# Changing a minibinder against acetolactate synthase

The surface this binder covers, on acetolactate synthase from Planctomycetia, is made of strands, flanking helices and connecting loops. It mixes hydrophobic side chains with polar and charged ones. The binder is a 73-residue protein with three helices.

Target sequence: MPSSWDEDSAIGPATTRGRDWPCLRQFVIFLENRVGSLHDLLRRVERDDLRIMALSILDSSDCAVARVIVDHYERAQELLKFAGMHFFETDVIGVLLPRVDQPHTAVLSSLMSAELNVEYVYPMLYRRGGRGSIALYASETEEVLRVIRERGLEIVTEDDLIHHGDFG

Starting binder: MKLEIIEFKAVEREGGGENFEKYLKDYNKNVMKLLKELKKANGSDEEKEEFLRKIDEIFEIDFEFEEKFLEKR

This is the structural model for those sequences.
């Protein structure tokens, strides 16, 4: 593997991953836009030692794009690289849903009232204390993290996913 | 505000078949449409709450299904 490629693809935003950067690393995987492409991906990634913790699918005229979050990032990255998959990684924010009647609304309206732009959102397969969670992407990541913490919302980290929460 | 929601039917669990893939794609399209309408910020607080309520409805129905489906694999 070229060293510059590994450094660029694997380590970009990861250099800011310390305690002050609690984002999840989402794989963005390019699939042929045809029947069975998602199923083949899931079979390849689904293993005894690797669990999908979130999945979203985009459809375009030329390809399908799968957004995948796993419990063990490095294991999945090795698997995808070995399989020769075309992918990159994006930092996303995991948010634990609050205990209210409309928890998704509560999170999104908090960000909207702060005039922050959320580009996309999808559910995660992580629960803690019966509370579900979502993954969201925003170009203003630092501001969203700040508002989330100020509003008393909780962040789901990669360390949380390793233990699977209520399913662990 | 004009909002078109792609209708989708209850999806039987069949282990990642064509219906599941289409369901996920339609789900994402509906969420993206709702988010785009919210970004336009062209209504009263009551109108925005109505759109957000539709998001919770979508998430509530699909969240439990996706969790059970992915967990079984």
């Amino acid at each position: 593997m070229p060293s510059s490629w590994d450094e660029d693809s694997a380590i970009g935003p990861a250099t800011t991953r310390g305690r002050d950067w609690p984002c999840l690393r989402q794989f963005v995987i390019f699939l042929e836009n045809r029947v069975g492409s998602l199923h083949d991906l899931l079979r390849r990634v689904e293993r005894d030692d690797l669990r999908i913790m979130a999945l979203s699918i985009l459809d375009s005229s030329d390809c399908a794009v799968a957004r995948v979050i796993v419990d063990h990032y490095e294991r999945a990255q090795e698997l995808l690289k070995f399989a020769g998959m075309h992918f990159f990684e994006t930092d996303v924010i995991g948010v634990l849903l609050p205990r209210v009647d409309q928890p998704h609304t509560a999170v999104l309206s908090s960000l909207m009232s702060a005039e922050l732009n959320v580009e996309y959102v999808y559910p995660m397969l992580y629960r803690r204390g019966g509370r579900g969670s979502i993954a969201l992407y925003a170009s203003e990541t630092e501001e969203v993290l700040r508002v989330i913490r100020e509003r008393g919302l909780e962040i789901v980290t990669e360390d949380d996913l390793i233990h699977h929460g209520d399913f662990g | 505000m004009k909002l078109e929601i792609i209708e989708f039917k209850a999806v039987e669990r069949e282990g990642g078949g064509e219906n599941f893939e289409k369901y996920l794609k339609d789900y994402n399209k509906n969420v993206m449409k709702l988010l785009k309408e919210l970004k336009k910020a062209n209504g009263s607080d009551e109108e925005k709450e109505e759109f957000l309520r539709k998001i919770d409805e979508i998430f509530e129905i699909d969240f439990e299904f996706e969790e059970k489906f992915l967990e079984k694999r």

Every complex described here is modelled and every outcome predicted, not measured. Each mutant is built from, and compared with, the current lead, which is initially the starting binder.

## Mutant 1: L24Y, K25F and F59L

Binder L24 and K25 sit in helix 2, and F59 in helix 3. The starting binder has no reliable placement on the target, so their contacts are unknown. True or false: L24Y, K25F and F59L together would cost some predicted binding.

Prediction: True, binding is lost. The mutant cannot be placed reliably either, so contacts offer no explanation. The starting binder remains the current lead.

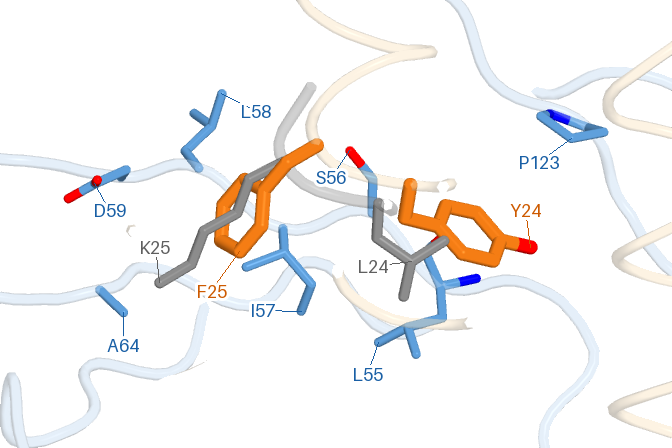
Binder K25F and L24Y near target L55, I57 and D59, with old side chains gray, new ones orange and target residues blue. Dashes in these pictures mark polar contacts in a single prediction; only those that persist from model to model count as bonds in the text.

## Mutant 2: E21Y

Binder E21, in helix 2, also has no assignable partner. How would you characterise the effect of E21Y on predicted binding?

Prediction: Unfavourable; binding suffers. The complex stays uncertain, leaving no contacts to explain the loss, and the change is dropped.

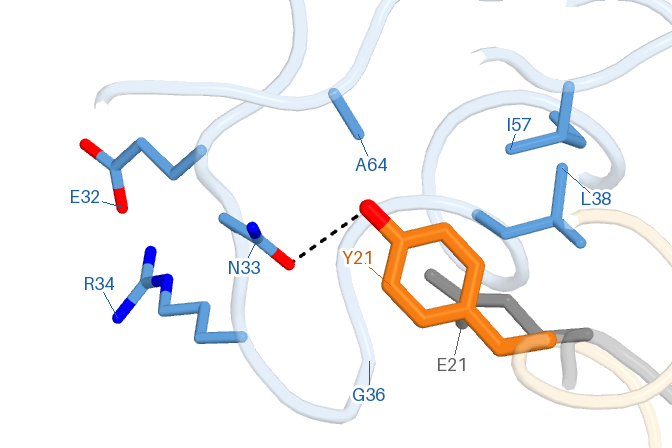
Binder E21Y near target N33, R34, L38 and I57.

## Mutant 3: D62M

Binder D62 lies in helix 3, its contacts still unknown. Suppose the budget covers only mutants predicted to improve binding. Does D62M qualify?

Prediction: It qualifies; binding goes up. The binder now takes a definite position, with M62 against target P123. A flexible hydrophobic side chain probably suits the proline ring better than a carboxylate, which is costly to strip of water. This becomes the current lead.

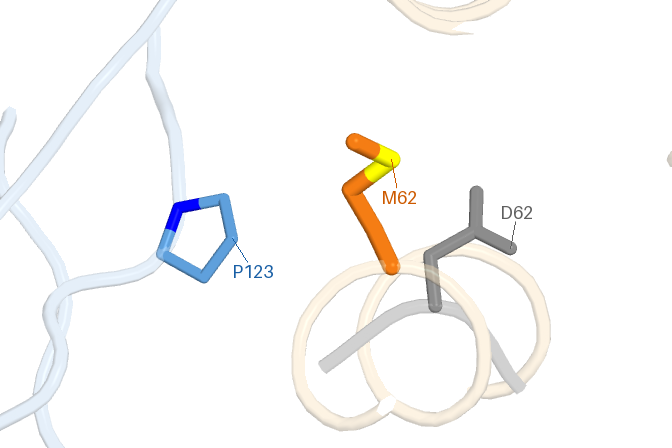
Binder D62M beside target P123.

## Mutant 4: K25A

Binder K25 lies against target I57 and D59 and forms a salt bridge with that aspartate. Is K25A likely to gain or lose predicted affinity?

Prediction: Likely to lose a great deal, and the model no longer settles on a placement. Alanine cannot pair with target D59, and this design may have nothing else to do that job. The change is dropped.

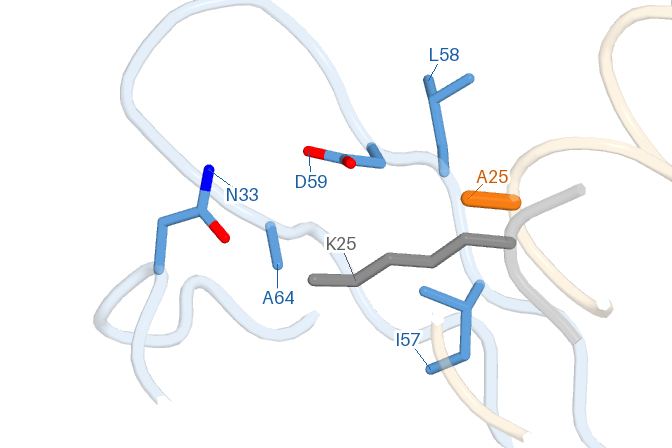
Binder K25A near target I57, L58 and D59.

## Mutant 5: L24E, R53G, F63L and F69M

In helix 2, binder L24 rests on target L55 and I57. In helix 3, R53 touches target Q102, F63 meets target L125 and R127, and F69 meets target L42. With L24E, R53G, F63L and F69M, would you expect a stronger or weaker binder?

Prediction: Weaker, with no dependable placement. A charge facing hydrophobic residues, a glycine within a helix and the removal of two aromatic rings could each contribute. None is kept.

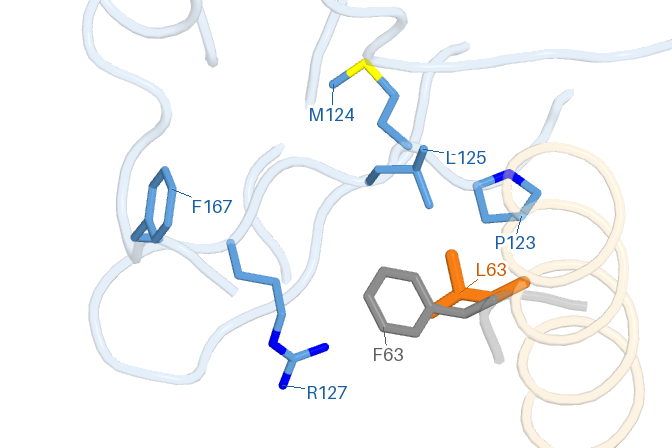
Binder F63L near target P123, L125 and R127.

## Mutant 6: L24E and M62G

Binder L24 covers target L55 and I57, while M62 covers target P123. True or false: L24E with M62G would cost some predicted binding.

Prediction: True, binding is lost, and the binder's position becomes uncertain. Each change removes a hydrophobic contact, one on each binding helix, though their shares cannot be separated. The current lead stands.

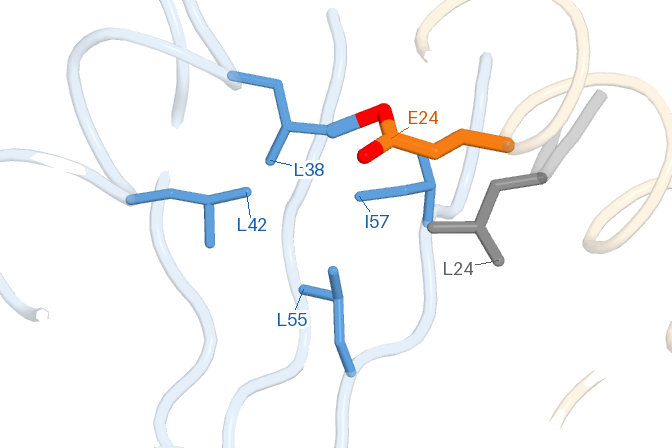
Binder L24E near target L38, L55 and I57.

## Mutant 7: G17I and F63Y

Binder G17, in helix 2, has no consistent partner, and F63 lies against target L125 and R127. Characterise the predicted effect of G17I with F63Y.

Prediction: Favourable; binding improves. I17 reaches target H39, while Y63 rests on target P123 and M124 and hydrogen-bonds to the backbone of target S133. Binder F69 loses target L42. The added hydrophobic surface, the new hydroxyl or both may explain the gain. This becomes the current lead.

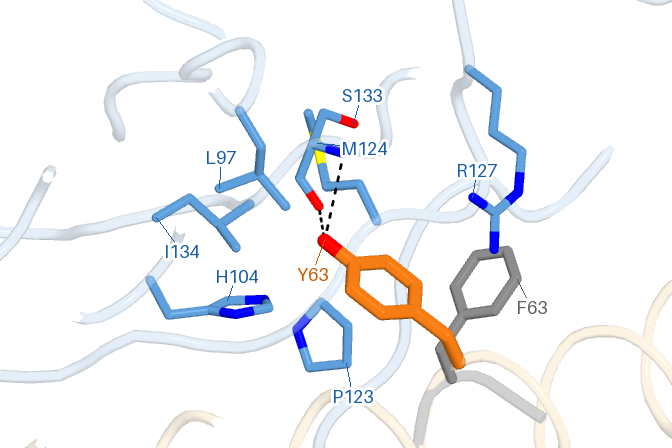
Binder F63Y near target P123, M124 and S133.

## Mutant 8: K39A

Binder K39, in helix 2, forms a salt bridge with target E119. Does K39A belong on a shortlist reserved for predicted improvements?

Prediction: It doesn't; binding goes down sharply. A39 only grazes target N117, and the distant binder L70 loses target L42. The charge pair may help position this particular design, so the lysine stays.

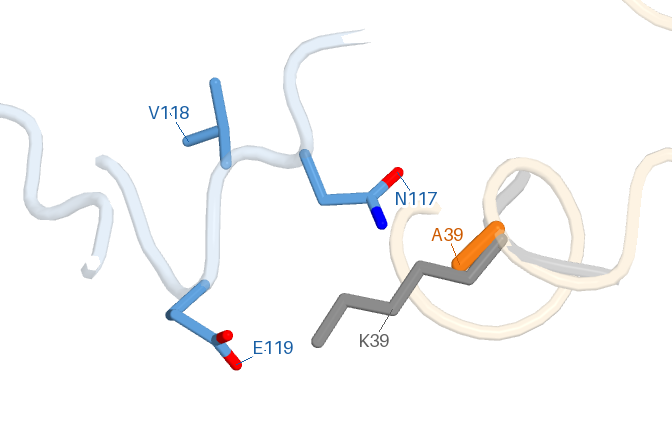
Binder K39A near target N117, V118 and E119.

## Mutant 9: E21Y

In the current lead, binder E21 lies against target L38. Assess whether E21Y is likely to gain or lose predicted affinity in this setting.

Prediction: Likely to lose heavily. Y21 touches target R34, V35 and L38, and both it and binder K25 hydrogen-bond to target N33. Binder Y27 gains target P123 and E67 pairs with target R127, while L70 loses target L42. These mostly added contacts do not explain the loss. The change is dropped.

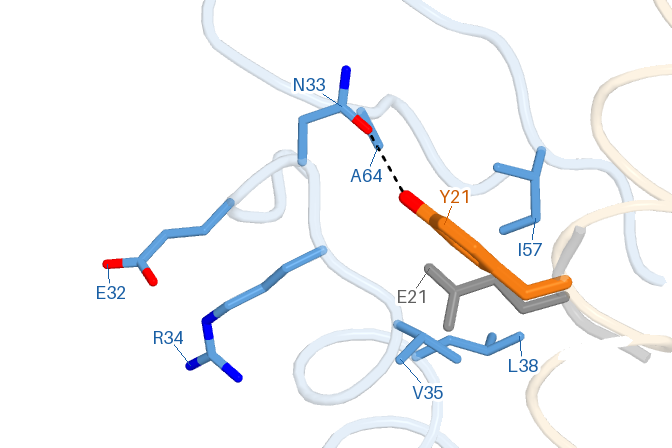
Binder E21Y near target N33, R34, V35 and L38.

## Mutant 10: I17G, K25N and E67M

Binder I17 touches target H39, K25 meets target I57 and pairs with target D59, and E67 in helix 3 brushes target L125, R127 and F167. Would I17G, K25N and E67M give a stronger or weaker binder in the model?

Prediction: Much weaker, with no trustworthy placement. Giving up both the isoleucine's packing and the lysine's salt bridge is a plausible cause. The current lead stands.

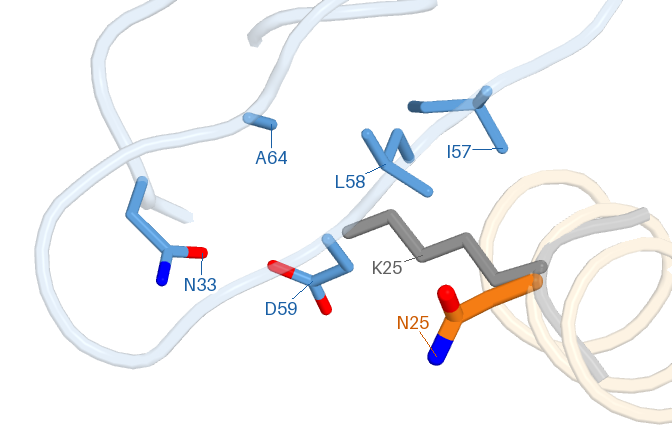
Binder K25N near target N33, I57 and D59.

## Mutant 11: L24D and K48L

Binder L24 sits on target L55 and I57, whereas K48 in helix 3 has no regular partner. True or false: L24D with K48L would cost some predicted binding.

Prediction: True, much binding is lost, along with a defined placement. Aspartate is a poor match for two hydrophobic side chains, making L24D the likelier cause, although it is not tested alone. Neither change is kept.

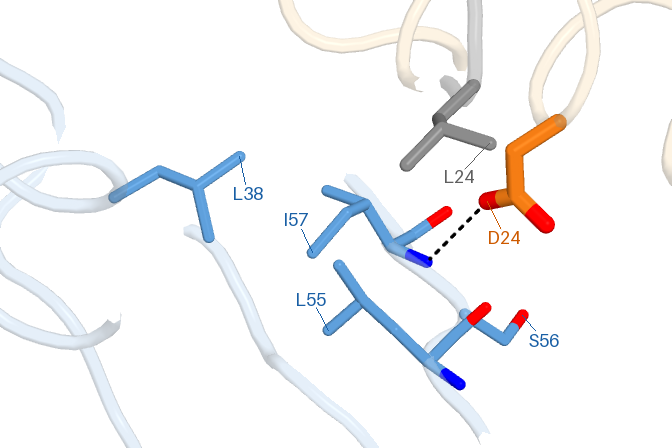
Binder L24D near target L38, L55 and I57.

## Mutant 12: I17Y, E21N and D56L

Binder I17 meets target H39, and E21 meets target L38. In helix 3, D56 touches target Q102 and H104 and hydrogen-bonds to the backbone and side chains of target H104 and T105. Characterise the predicted effect of I17Y, E21N and D56L.

Prediction: Very unfavourable; binding suffers and the placement is unresolved. A leucine side chain cannot make the aspartate's hydrogen bonds, which may be the main cost, but the other changes could contribute. All are dropped.

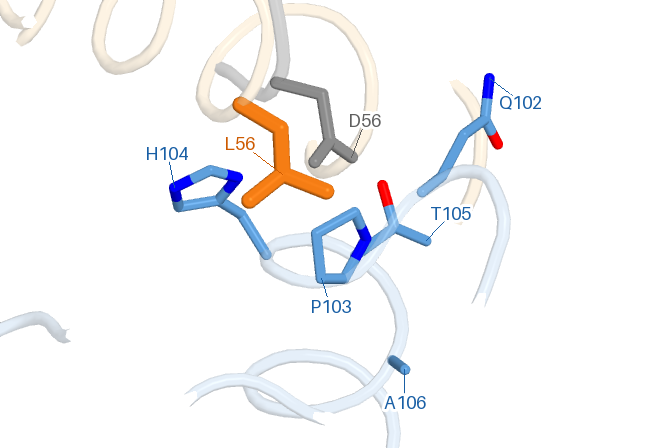
Binder D56L, overlaid on the earlier design's pose, near target Q102, H104 and T105.

## Mutant 13: K25A

Binder K25 still lies against target I57 and pairs with target D59, now in a design carrying I17 and Y63. If only predicted gains earn a place in the budget, does K25A qualify?

Prediction: It doesn't; binding falls steeply and the complex becomes uncertain. As in mutant 4, nothing appears to replace the lysine's hold on target D59. The current lead stands.

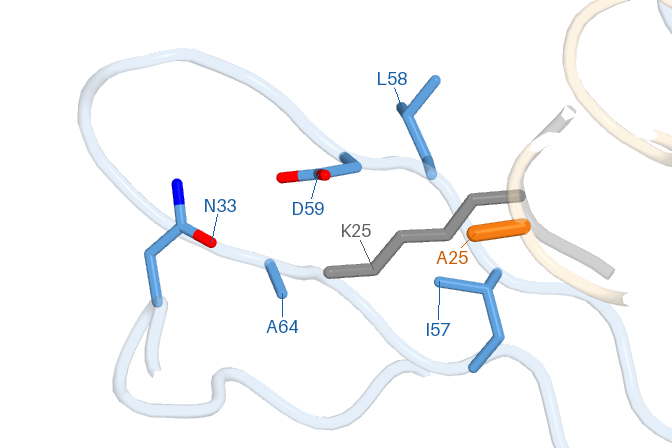
Binder K25A beside target I57, L58 and D59.

## Mutant 14: E21K, K25W, Y63N and E66F

Binder E21 touches target L38, and K25 engages target I57 and D59. Y63 contacts target P123, M124 and the S133 backbone, while nearby E66 skims target L55, P123 and L125. Are E21K, K25W, Y63N and E66F together likely to gain or lose predicted affinity?

Prediction: Likely to lose a great deal, with no reliable placement. Removing the salt bridge and the tyrosine ring probably undermines both binding helices, but no single change can be blamed. None is kept.

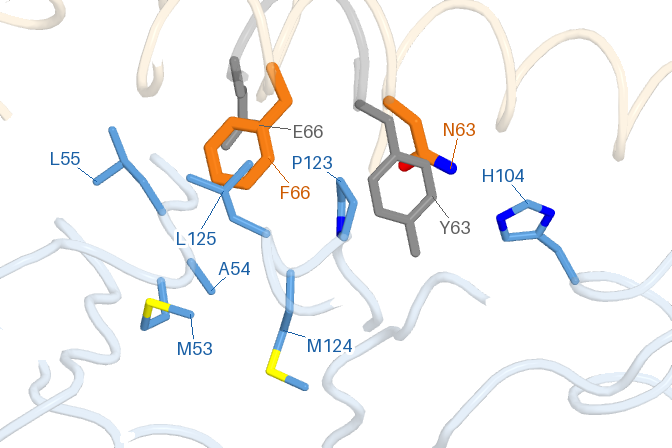
Binder Y63N and E66F near target L55, P123, M124 and L125.

## Mutant 15: M32D, K39A and D56E

In helix 2, binder M32 rests on target Y120 and K39 pairs with target E119. Binder D56 touches target Q102 and hydrogen-bonds to target H104 and T105. With M32D, K39A and D56E, would you expect a stronger or weaker binder?

Prediction: Stronger. E56 preserves the aspartate's contacts, while D32 only brushes target L58, E119 and Y120, and A39 grazes target N117. Binder Y63 gains target H104 and E67 pairs with target R127, though L52 loses a backbone hydrogen bond to target T105.

The longer glutamate might let the binder settle differently, but the contacts do not clearly explain the gain. K39A, costly alone, is tolerated in this combination, which becomes the current lead.

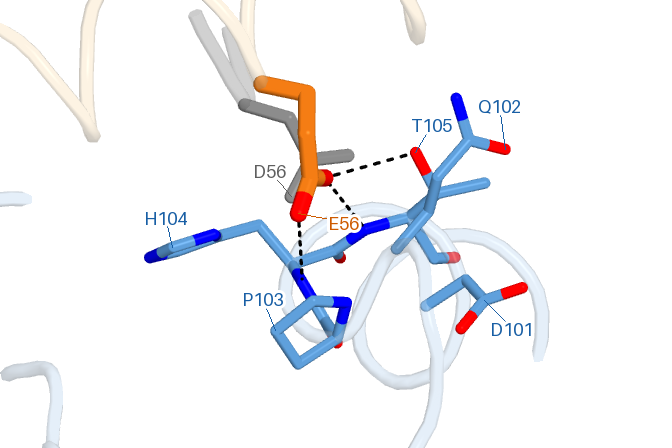
Binder D56E near target Q102, H104 and T105.

## Mutant 16: F59L

Binder F59 lies among target H104, V121, Y122, P123 and I134. True or false: F59L would cost some predicted binding.

Prediction: False; it gains binding. L59 keeps target H104, V121 and Y122. Binder Y63 gains target M124 and L125 while leaving target L97, E66 meets target L55, and L35 loses target L108 and V121.

The smaller side chain may let helix 3 seat better. Mutant 1 also contains F59L, but with two other changes and in an earlier design. This becomes the current lead.

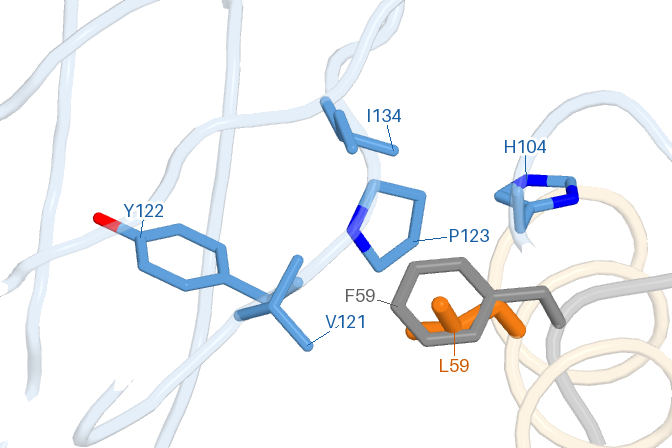
Binder F59L among target H104, V121, Y122, P123 and I134.

## Mutant 17: I5Q, E21Y, K25A and E66T

Binder I5, in helix 1, has no steady partner. E21 touches target L38 and I57, and E66 touches target L55. K25 lies along target I57 and L58, hydrogen-bonds to target N33 and pairs with target D59. Characterise the predicted effect of I5Q, E21Y, K25A and E66T.

Prediction: Favourable; binding improves. Y21 spreads over target R34, V35, L38, I57 and D59, hydrogen-bonding to that aspartate. A25 keeps target I57, T66 meets target L125, and Q5 makes no lasting contact. Elsewhere, binder I17 takes over target V35 from E18, L52 gains target M112, and L70 trades target L125 for I52.

E21Y and K25A each lower predicted binding alone. Together, alanine may make room for tyrosine to replace lysine as the partner of target D59. This is an inference, since two other changes accompany them and the background differs. All four enter the current lead.

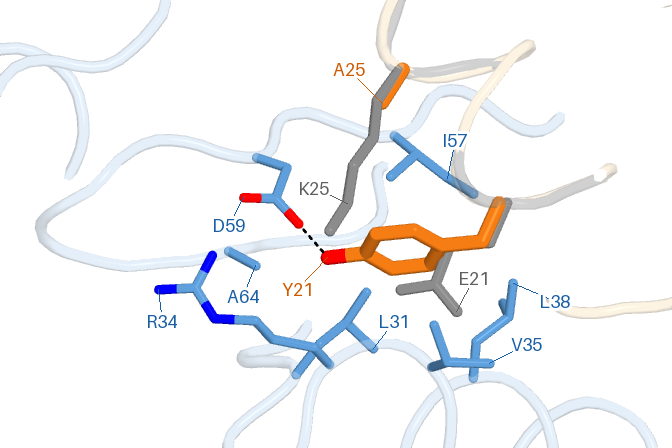
Binder E21Y and K25A near target R34, V35, L38, I57 and D59.

## Mutant 18: R73N

Binder R73, in the terminal loop, touches target L42 and forms a salt bridge with target E46. With a budget only for predicted improvements, does R73N qualify?

Prediction: It doesn't; binding is about flat. N73 has no consistent contact, which suggests that the salt bridge at this probably mobile chain end adds little. The arginine stays.

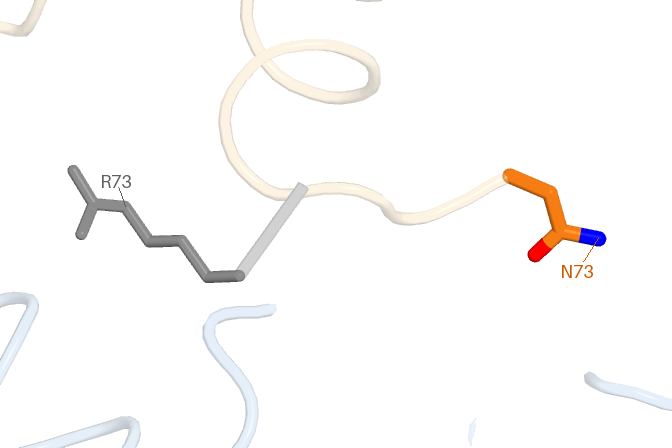
Binder R73N, with the old binder overlaid on the new pose and no target residue near enough to draw.

## The resulting design

Mutant 17 is the best overall, combining the changes from mutants 3, 7, 15, 16 and 17. Its predicted binding is far better than that of the starting binder, and its interface is modelled with confidence.

Final binder: MKLEQIEFKAVEREGGIENFYKYLADYNKNVDKLLKELAKANGSDEEKEEFLRKIEEILEIMYEFTEKFLEKR

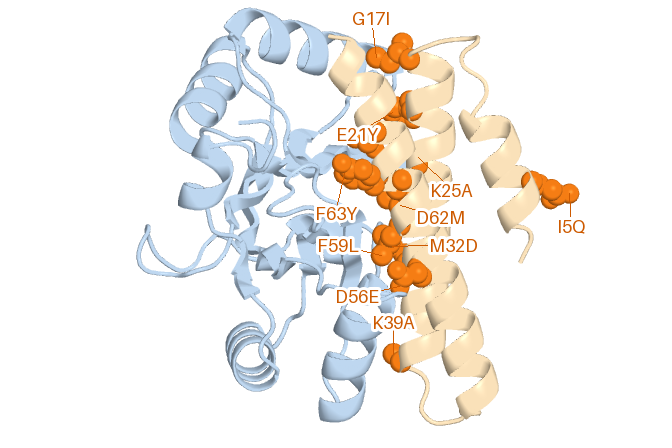
The whole final complex, with the target pale blue, the binder pale orange and side chains that differ from the start as orange spheres.

## What this target wants

Along binder helix 2, the predictions favor hydrophobic side chains at 17, 20 and 24, covering target V35, L38, L55 and I57. Binder N28 hydrogen-bonds to target S56 and the I57 backbone, while binder L35 and L38 cover target V118, Y120 and M112. Target D59 appears to need a polar partner, either binder K25 or Y21 accompanied by A25.

Along helix 3, they favor an acidic residue at 56 to hydrogen-bond with target H104 and T105. Leucine at 59, methionine at 62 and tyrosine at 63 cover target V121 through L125. Binder L52, T66 and L70 extend the packing, and E71 pairs with target R51.

The predictions argue against an acid at binder position 24, glycine at 62 and leucine at 56, although each is tested only alongside other changes. They also disfavor making E21Y, K25A or K39A alone in the designs where that is tried, even though all three appear in the final binder.